The starting design is an antibody Fv that sits against two helices and the neighboring loops of YhbY, a ribosome assembly RNA-binding protein from Lactobacillaceae. None of these antibodies has been made or assayed: structures and outcomes alike are computed.

Target: MQLTGKQKRYLRSQANTLSPIFSVGKNGLTQNWVDEIVLALAKRELVKISLQQSADETAKEVADFIEAHSDITVAQTIGRTVVLYLPAKEDKYKKISLDLAKI

Starting design: VH: QVQLVQSGAEVKKPGSSVKVSCKASGGSLRIYAISWVRQAPGQGLEYLGWINLNEGTTKYNEKFKGRVTITADKSTSTAYMELSSLRSEDTAVYYCARGYYFKGRPTFIDYWGQGTMVTVSS VL: DVVMTQSPLSLPVTLGQPASISCRSSQSLVLSGGSNALYWFQQRPGQSPRRLIYKASKRYSGVPDRFSGSGSGTDFTLKISRVEAEDVGVYYCMQSLQSPFTFGQGTKLEIK

The two are predicted to dock like this:
Amino acid sequence: MQLTGKQKRYLRSQANTLSPIFSVGKNGLTQNWVDEIVLALAKRELVKISLQQSADETAKEVADFIEAHSDITVAQTIGRTVVLYLPAKEDKYKKISLDLAKI
Amino acid sequence: QVQLVQSGAEVKKPGSSVKVSCKASGGSLRIYAISWVRQAPGQGLEYLGWINLNEGTTKYNEKFKGRVTITADKSTSTAYMELSSLRSEDTAVYYCARGYYFKGRPTFIDYWGQGTMVTVSS
Amino acid sequence: DVVMTQSPLSLPVTLGQPASISCRSSQSLVLSGGSNALYWFQQRPGQSPRRLIYKASKRYSGVPDRFSGSGSGTDFTLKISRVEAEDVGVYYCMQSLQSPFTFGQGTKLEIK
């Protein structure tokens, strides 16, 4: 999925008030971790993750890994945080994806 | 930035062995899989095998099984490829390439080392 | 082994014109999630291969948008919408469905 610059700016504005609900730490990146994020995005459409001080990965590596191993779109990388977007499949959870369609 | 720096060119006699190094820097060692690929002069690319830098898990192209050994030194973030019983046909540039280790194999193969020329001649 | 077949093997192109390279696999490259285990790499004269496309159609960061990949299953195409002088080199497709990973023979793109 490719987002326009305007759509990415919208996602970043929506993410400003989010607290990270996933983190990358000592145990790093795994299939199970990506799967859990996909499940969370199925209802939330937008989440924020953080890299703990113990994480060896850079934000760019985390972003690349997620995009390579899922349908998730990375909306932002800044400092040690990554903003992730995935449109919901079920209509009742489509909120941010509906807003993006108007942009 | 991820960088892969390989050891220098080597000239070898038939029947001997060569060990090429590939040092990965600029990222997390535990998520890397290092692939080894060779290219004979004027020819295409041929895959040799890969290693997971964190655990040392390997997979070899069966064509080279028994002659190729891929290892890693986790403390130096370095992968090694050793090819034994060298023949003139093994003359090639040997490349390492980085991917992620995910679901038991290399994925997202992106950065390549500069290549190491190995010449086998009598 | 999965056999990868590229055509053409030699591709002379006029600057500014489009180029198209075909890659066919001896078996489907579709993974369980629906994506295709296919890469495109570029090798400029005297250089190492460099990344262009993964999952048949996704560009790596920094790859110009004049490069595009398409196809699914067994038939794949790399297109360059407007060839530039810096695009000279050999292009390889590679399958990553099963070991050993295998490459096409390469397509040498030249400016005529």

Numbering runs sequentially along each chain, without an antibody scheme. In CDR-H1, heavy-chain Ser28, Arg30, Ile31 and Tyr32 meet an acidic patch formed by target Asp56, Glu57 and Glu61. In CDR-H3, heavy-chain Tyr100 and Phe102 rest against target Phe65 and His69. Light-chain Tyr54 and Lys55 reach target Ala68. Each step edits the reference, meaning the best design so far, and is compared with it.

What does light-chain G33Y + S99L do to the starting design?

Prediction: The pair scores far above it and becomes the reference. Neither original residue has a lasting target contact. The new Tyr33, in CDR-L1, hydrogen-bonds to the backbone of target Ala68 and lies against His69, Ser70 and Asp71, while Leu99, in CDR-L3, makes no stable contact. A ring covering the end of the target helix is the likelier cause, though the edits are not separated.

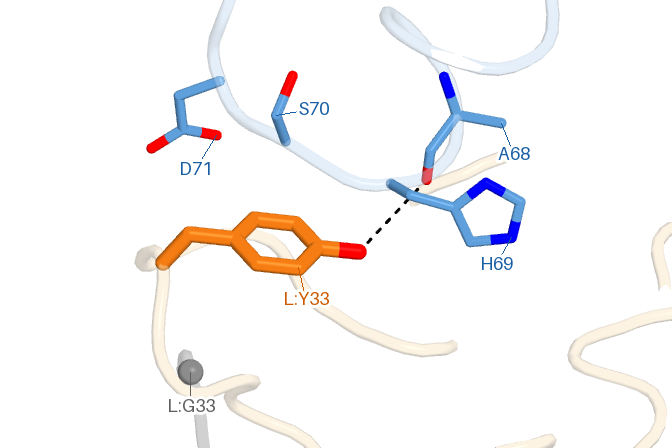
Light-chain G33Y, old residue in gray and new in orange, with target Ala68, His69, Ser70 and Asp71 in blue. In every panel, a dashed line is a polar contact in that particular model; the discussion ignores those that don't recur across predictions.

How does heavy-chain R30S + light-chain Y33E fare?

Prediction: It is a far poorer predicted binder. In the reference, heavy-chain Arg30 forms a salt bridge with target Glu57 and hydrogen bonds to the backbone of Gly25 and Lys26. Serine lacks that reach and charge, while glutamate replaces the light-chain ring with an acid near target Asp71. Either could hurt, but the variant cannot be placed reliably on the target.

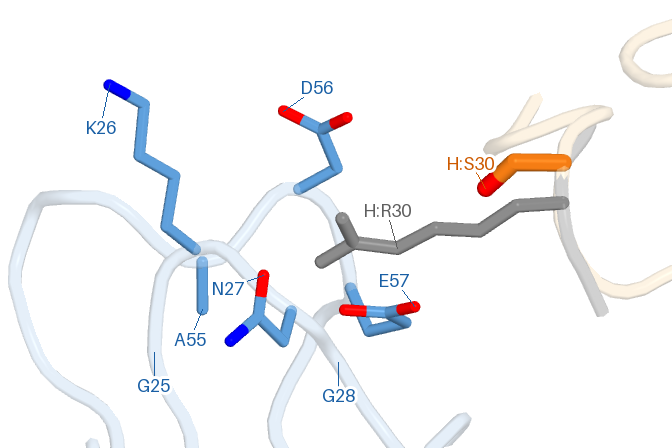
Heavy-chain R30S, overlaid on the earlier design's pose, with target Gly25, Lys26, Asp56 and Glu57.

What if the heavy chain takes Y100H?

Prediction: This design scores above the reference and replaces it. Histidine keeps tyrosine's contacts with target Phe65 and His69 but gives up Asp64 and Ala68, while heavy-chain Phe102 gains contact with target Thr30. The smaller ring may let CDR-H3 settle more comfortably against the helix.

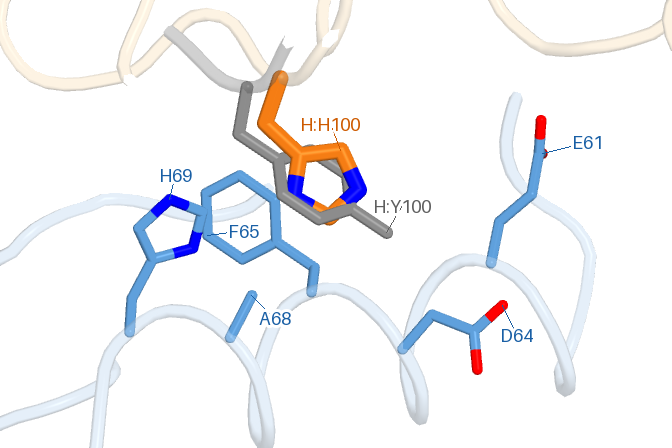
Heavy-chain Y100H with target Asp64, Phe65, Ala68 and His69.

And heavy-chain Y101E, one position along?

Prediction: The variant is expected to be a much weaker binder, and no dependable pose emerges. Tyr101 only grazes target Phe65, so direct contacts do not explain the drop. Its ring may support the loop's shape, or an added negative charge may suit this acidic surface poorly.

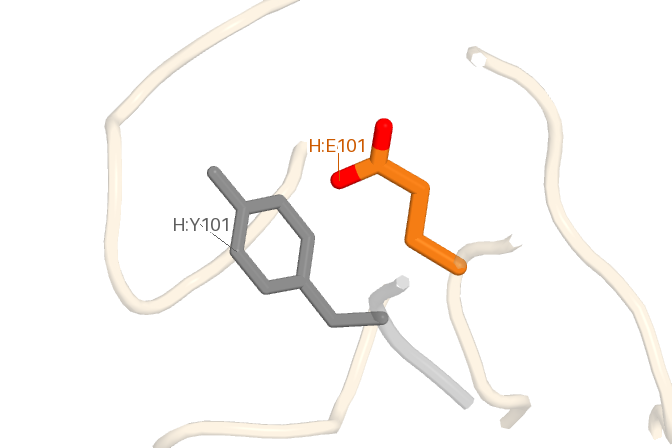
Heavy-chain Y101E, with no target residue close enough to draw.

What follows from heavy-chain F102K?

Prediction: It scores far below the reference. Phe102 nestles against target Thr30, Gln31, Phe65 and His69, whereas the lysine variant has no trustworthy placement. A flexible, charged side chain is probably a poor match for this partly aromatic patch.

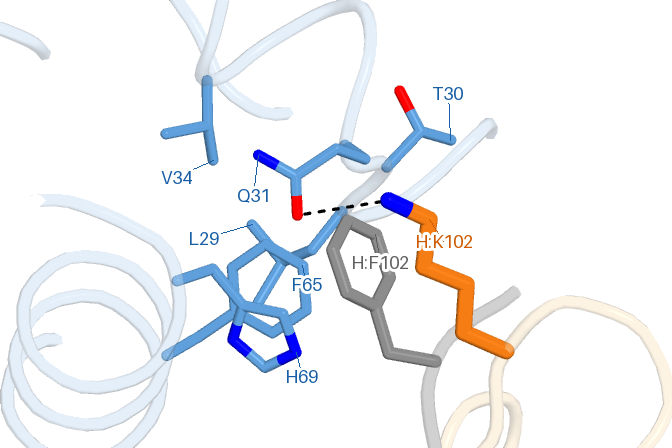
Heavy-chain F102K with target Thr30, Gln31, Phe65 and His69.

How does heavy-chain Y32R compare?

Prediction: This is a poorer predicted binder. Tyr32 both hydrogen-bonds to target Glu61 and leans on it; arginine offers a salt bridge without the packing. Complementary charge apparently does not make up for the ring's fit.

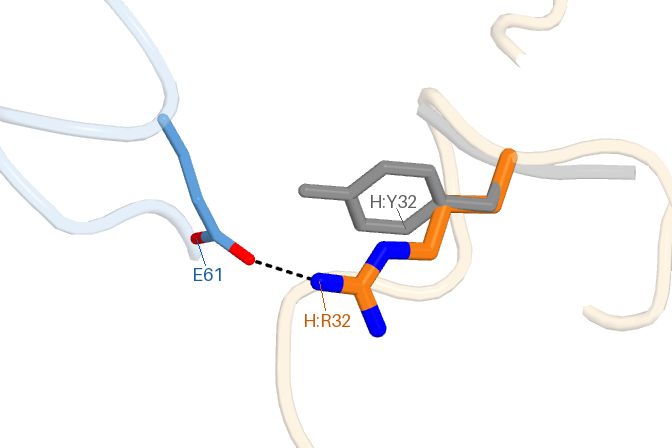
Heavy-chain Y32R with target Glu61.

What does heavy-chain H100I bring?

Prediction: The design scores far below the reference. Isoleucine still touches target Phe65 and His69 and adds Asp64, but CDR-H1 loses contacts with target Glu57 and Phe65, and light-chain Arg51 comes close to the likewise positive target Lys60. A branched side chain may seat the antibody differently from the flat rings of histidine and tyrosine.

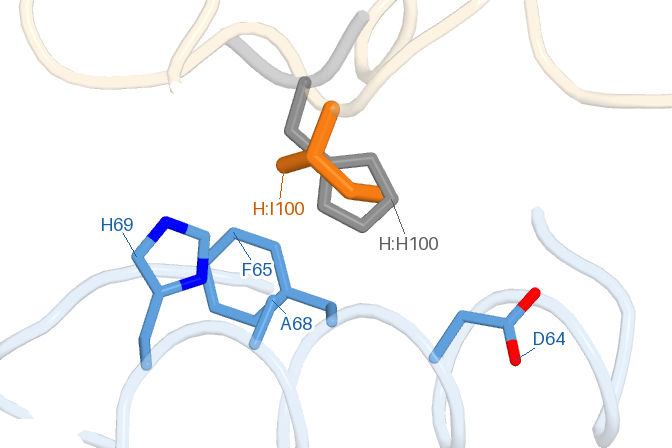
Heavy-chain H100I with target Asp64, Phe65, Ala68 and His69.

Where does heavy-chain K103N land?

Prediction: It is a better predicted binder and becomes the reference. Lysine, in CDR-H3, both presses against target Gln31 and hydrogen-bonds to it; asparagine keeps only the bond. The contacts show no gain, though a shorter side chain may give up less freedom to make that bond.

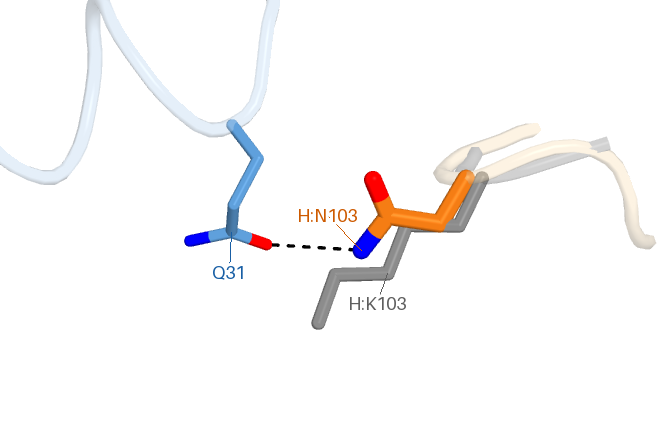
Heavy-chain K103N with target Gln31.

What happens with heavy-chain S28E + Y32N?

Prediction: A much weaker binder is expected. Glu28 keeps serine's packing and backbone bond, but loses the hydrogen bond to target Glu57 and sets a negative charge beside target Asp56. Asn32 lets go of target Glu61, and heavy-chain Arg30 and Ile31 also shed contacts. Repulsion and the missing ring could both contribute.

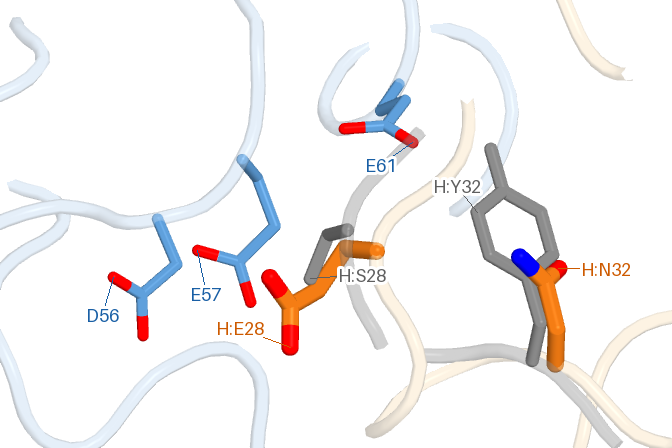
Heavy-chain S28E + Y32N with target Asp56, Glu57 and Glu61.

How about heavy-chain F102S + light-chain Y33P?

Prediction: Together they score far below the reference. Ser102 trades phenylalanine's broad packing for a hydrogen bond to the backbone of target Gln31. Pro33 keeps none of tyrosine's hold on target Ala68 through Asp71. New contacts elsewhere seem insufficient to replace both rings.

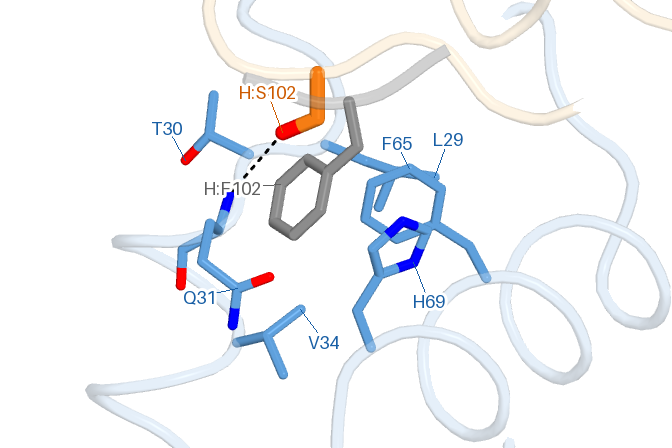
Heavy-chain F102S with target Thr30, Gln31, Phe65 and His69.

What is the effect of light-chain Y33W?

Prediction: It scores about level with the reference, so tyrosine stays. Tryptophan covers target His69 and Ser70 but loses the Ala68 bond and the Asp71 contact, while light-chain Tyr54 and Lys58 pick up target Glu67. Either aromatic coverage is what matters most here, or the gains offset the losses.

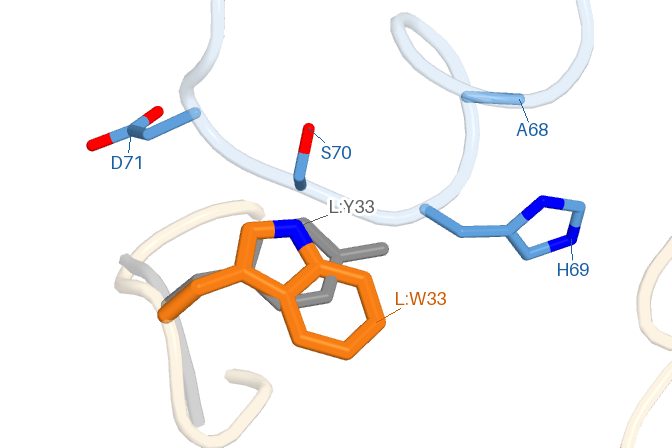
Light-chain Y33W with target Ala68, His69, Ser70 and Asp71.

In the framework, what does light-chain Y54N do?

Prediction: Expected binding is essentially unchanged, and the edit is not kept. In the reference, Tyr54 merely brushes target Glu67, so there is probably little to lose. Asparagine makes no lasting contact, and light-chain Lys58 forms a salt bridge with that glutamate.

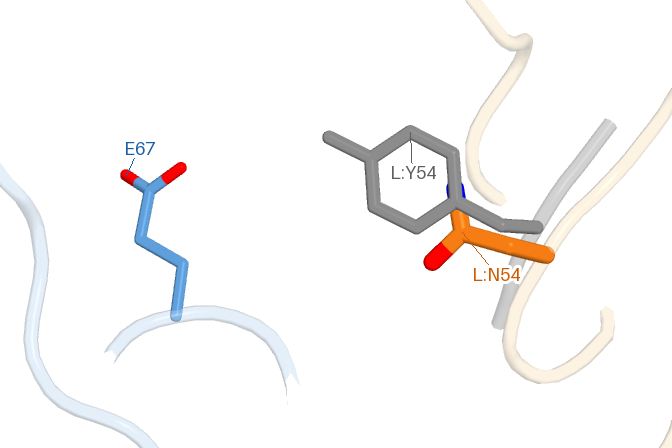
Light-chain Y54N with target Glu67.

What comes of light-chain K55D, in CDR-L2?

Prediction: It is a comparable predicted binder, and the reference stands. Lysine hydrogen-bonds to the backbone of target Glu67 and Ser70 and touches Ala68; aspartate does none of this. The contacts do not explain why that loss is tolerated.

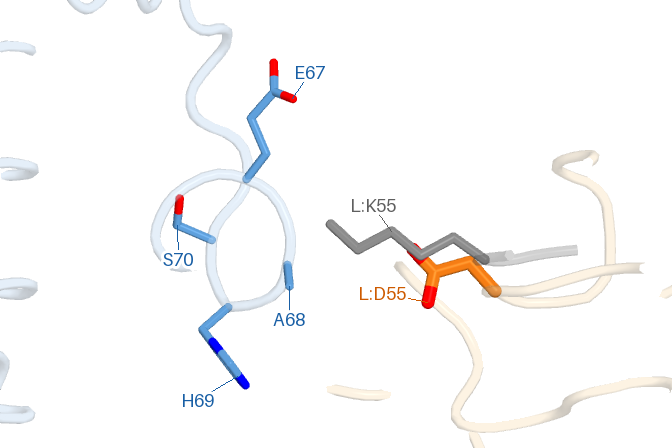
Light-chain K55D with target Glu67, Ala68, His69 and Ser70.

How does heavy-chain F102S do by itself?

Prediction: It scores below the reference. Of phenylalanine's partners, serine retains only target Phe65, and heavy-chain Asn103 loses its bond to target Gln31. Serine seems too small to cover the patch. The drop is milder than with light-chain Y33P alongside, suggesting that the proline carries its own cost.

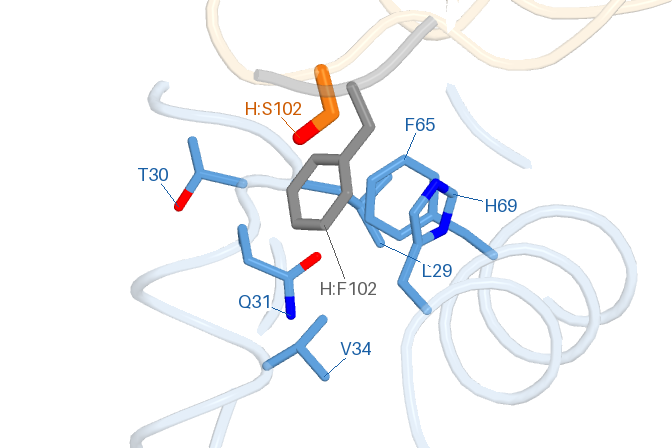
Heavy-chain F102S with target Thr30, Gln31, Val34, Phe65 and His69.

What about heavy-chain R30Q?

Prediction: The result is a poorer predicted binder. Glutamine bonds to the backbone of target Gly28 in place of Gly25 and Lys26, and the salt bridge with target Glu57 disappears. This suggests a preference for a long, positive side chain that can link both target loops.

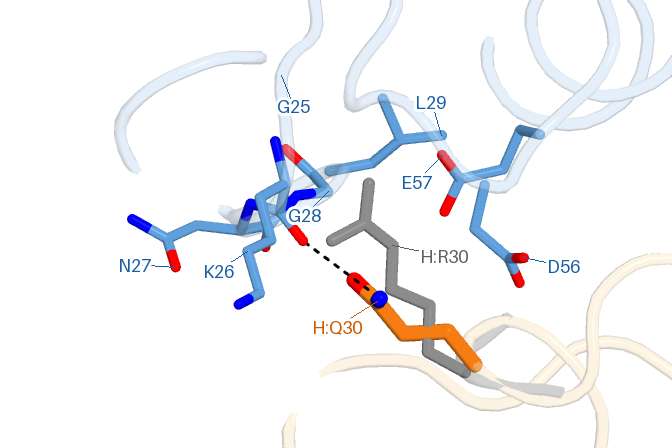
Heavy-chain R30Q with target Gly25, Lys26, Gly28 and Glu57.

How does CDR-H3 respond to heavy-chain T107I?

Prediction: This variant is expected to be a far weaker binder. Both side chains touch target His69, but only threonine has a hydroxyl to hydrogen-bond with it. Heavy-chain His100 gains a bond to that residue, apparently without compensating. The lost hydroxyl, the added bulk or both may be responsible.

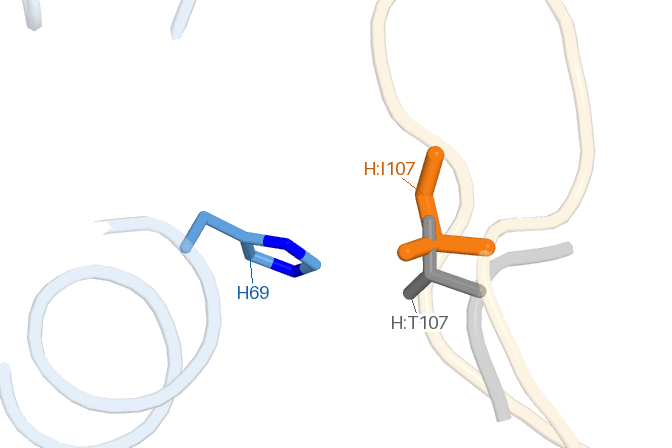
Heavy-chain T107I with target His69.

What does heavy-chain F102I give?

Prediction: It scores below the reference. Isoleucine reaches the same target residues, Thr30, Gln31, Phe65 and His69, although heavy-chain Asn103 loses its bond to target Gln31. Taken with lysine and serine, this suggests that the flat aromatic shape matters beyond being hydrophobic.

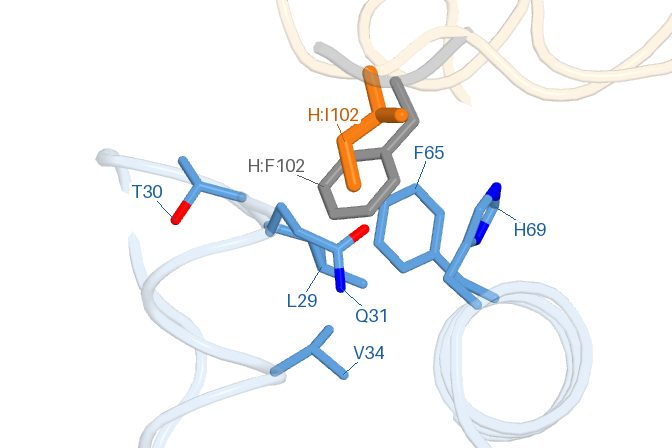
Heavy-chain F102I with target Thr30, Gln31, Phe65 and His69.

The best design overall carries light-chain G33Y + S99L and heavy-chain Y100H + K103N, and it is a far better predicted binder than the start.

Final design: VH: QVQLVQSGAEVKKPGSSVKVSCKASGGSLRIYAISWVRQAPGQGLEYLGWINLNEGTTKYNEKFKGRVTITADKSTSTAYMELSSLRSEDTAVYYCARGHYFNGRPTFIDYWGQGTMVTVSS VL: DVVMTQSPLSLPVTLGQPASISCRSSQSLVLSYGSNALYWFQQRPGQSPRRLIYKASKRYSGVPDRFSGSGSGTDFTLKISRVEAEDVGVYYCMQSLQLPFTFGQGTKLEIK

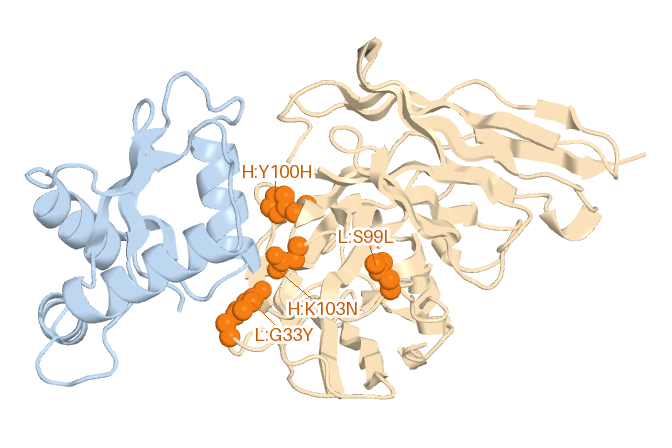
The whole final complex, target in pale blue and antibody in pale orange, with side chains that differ from the start as orange spheres.

The predictions favor a binder that surrounds target Phe65 and His69 with rings: phenylalanine at heavy-chain 102, a compact histidine at heavy-chain 100, and tyrosine or tryptophan at light-chain 33. Small polar side chains complete this region, with heavy-chain Thr107 bonding to target His69 and heavy-chain Asn103 to target Gln31. At the acidic patch, they favor heavy-chain Arg30 for target Glu57 and heavy-chain Tyr32 for target Glu61. Light-chain 54 and 55 tolerate the replacements tried, and the contribution of light-chain Leu99 remains unresolved.

The same predictions argue against exchanging the interface's central rings for small, branched or charged side chains, even when a salt bridge results. They also disfavor neutralizing heavy-chain Arg30, putting isoleucine in place of heavy-chain Thr107, and replacing heavy-chain Tyr101 with glutamate. Acids at heavy-chain 28 and light-chain 33, close to the target's own acids, look risky too, though that evidence comes only from paired edits.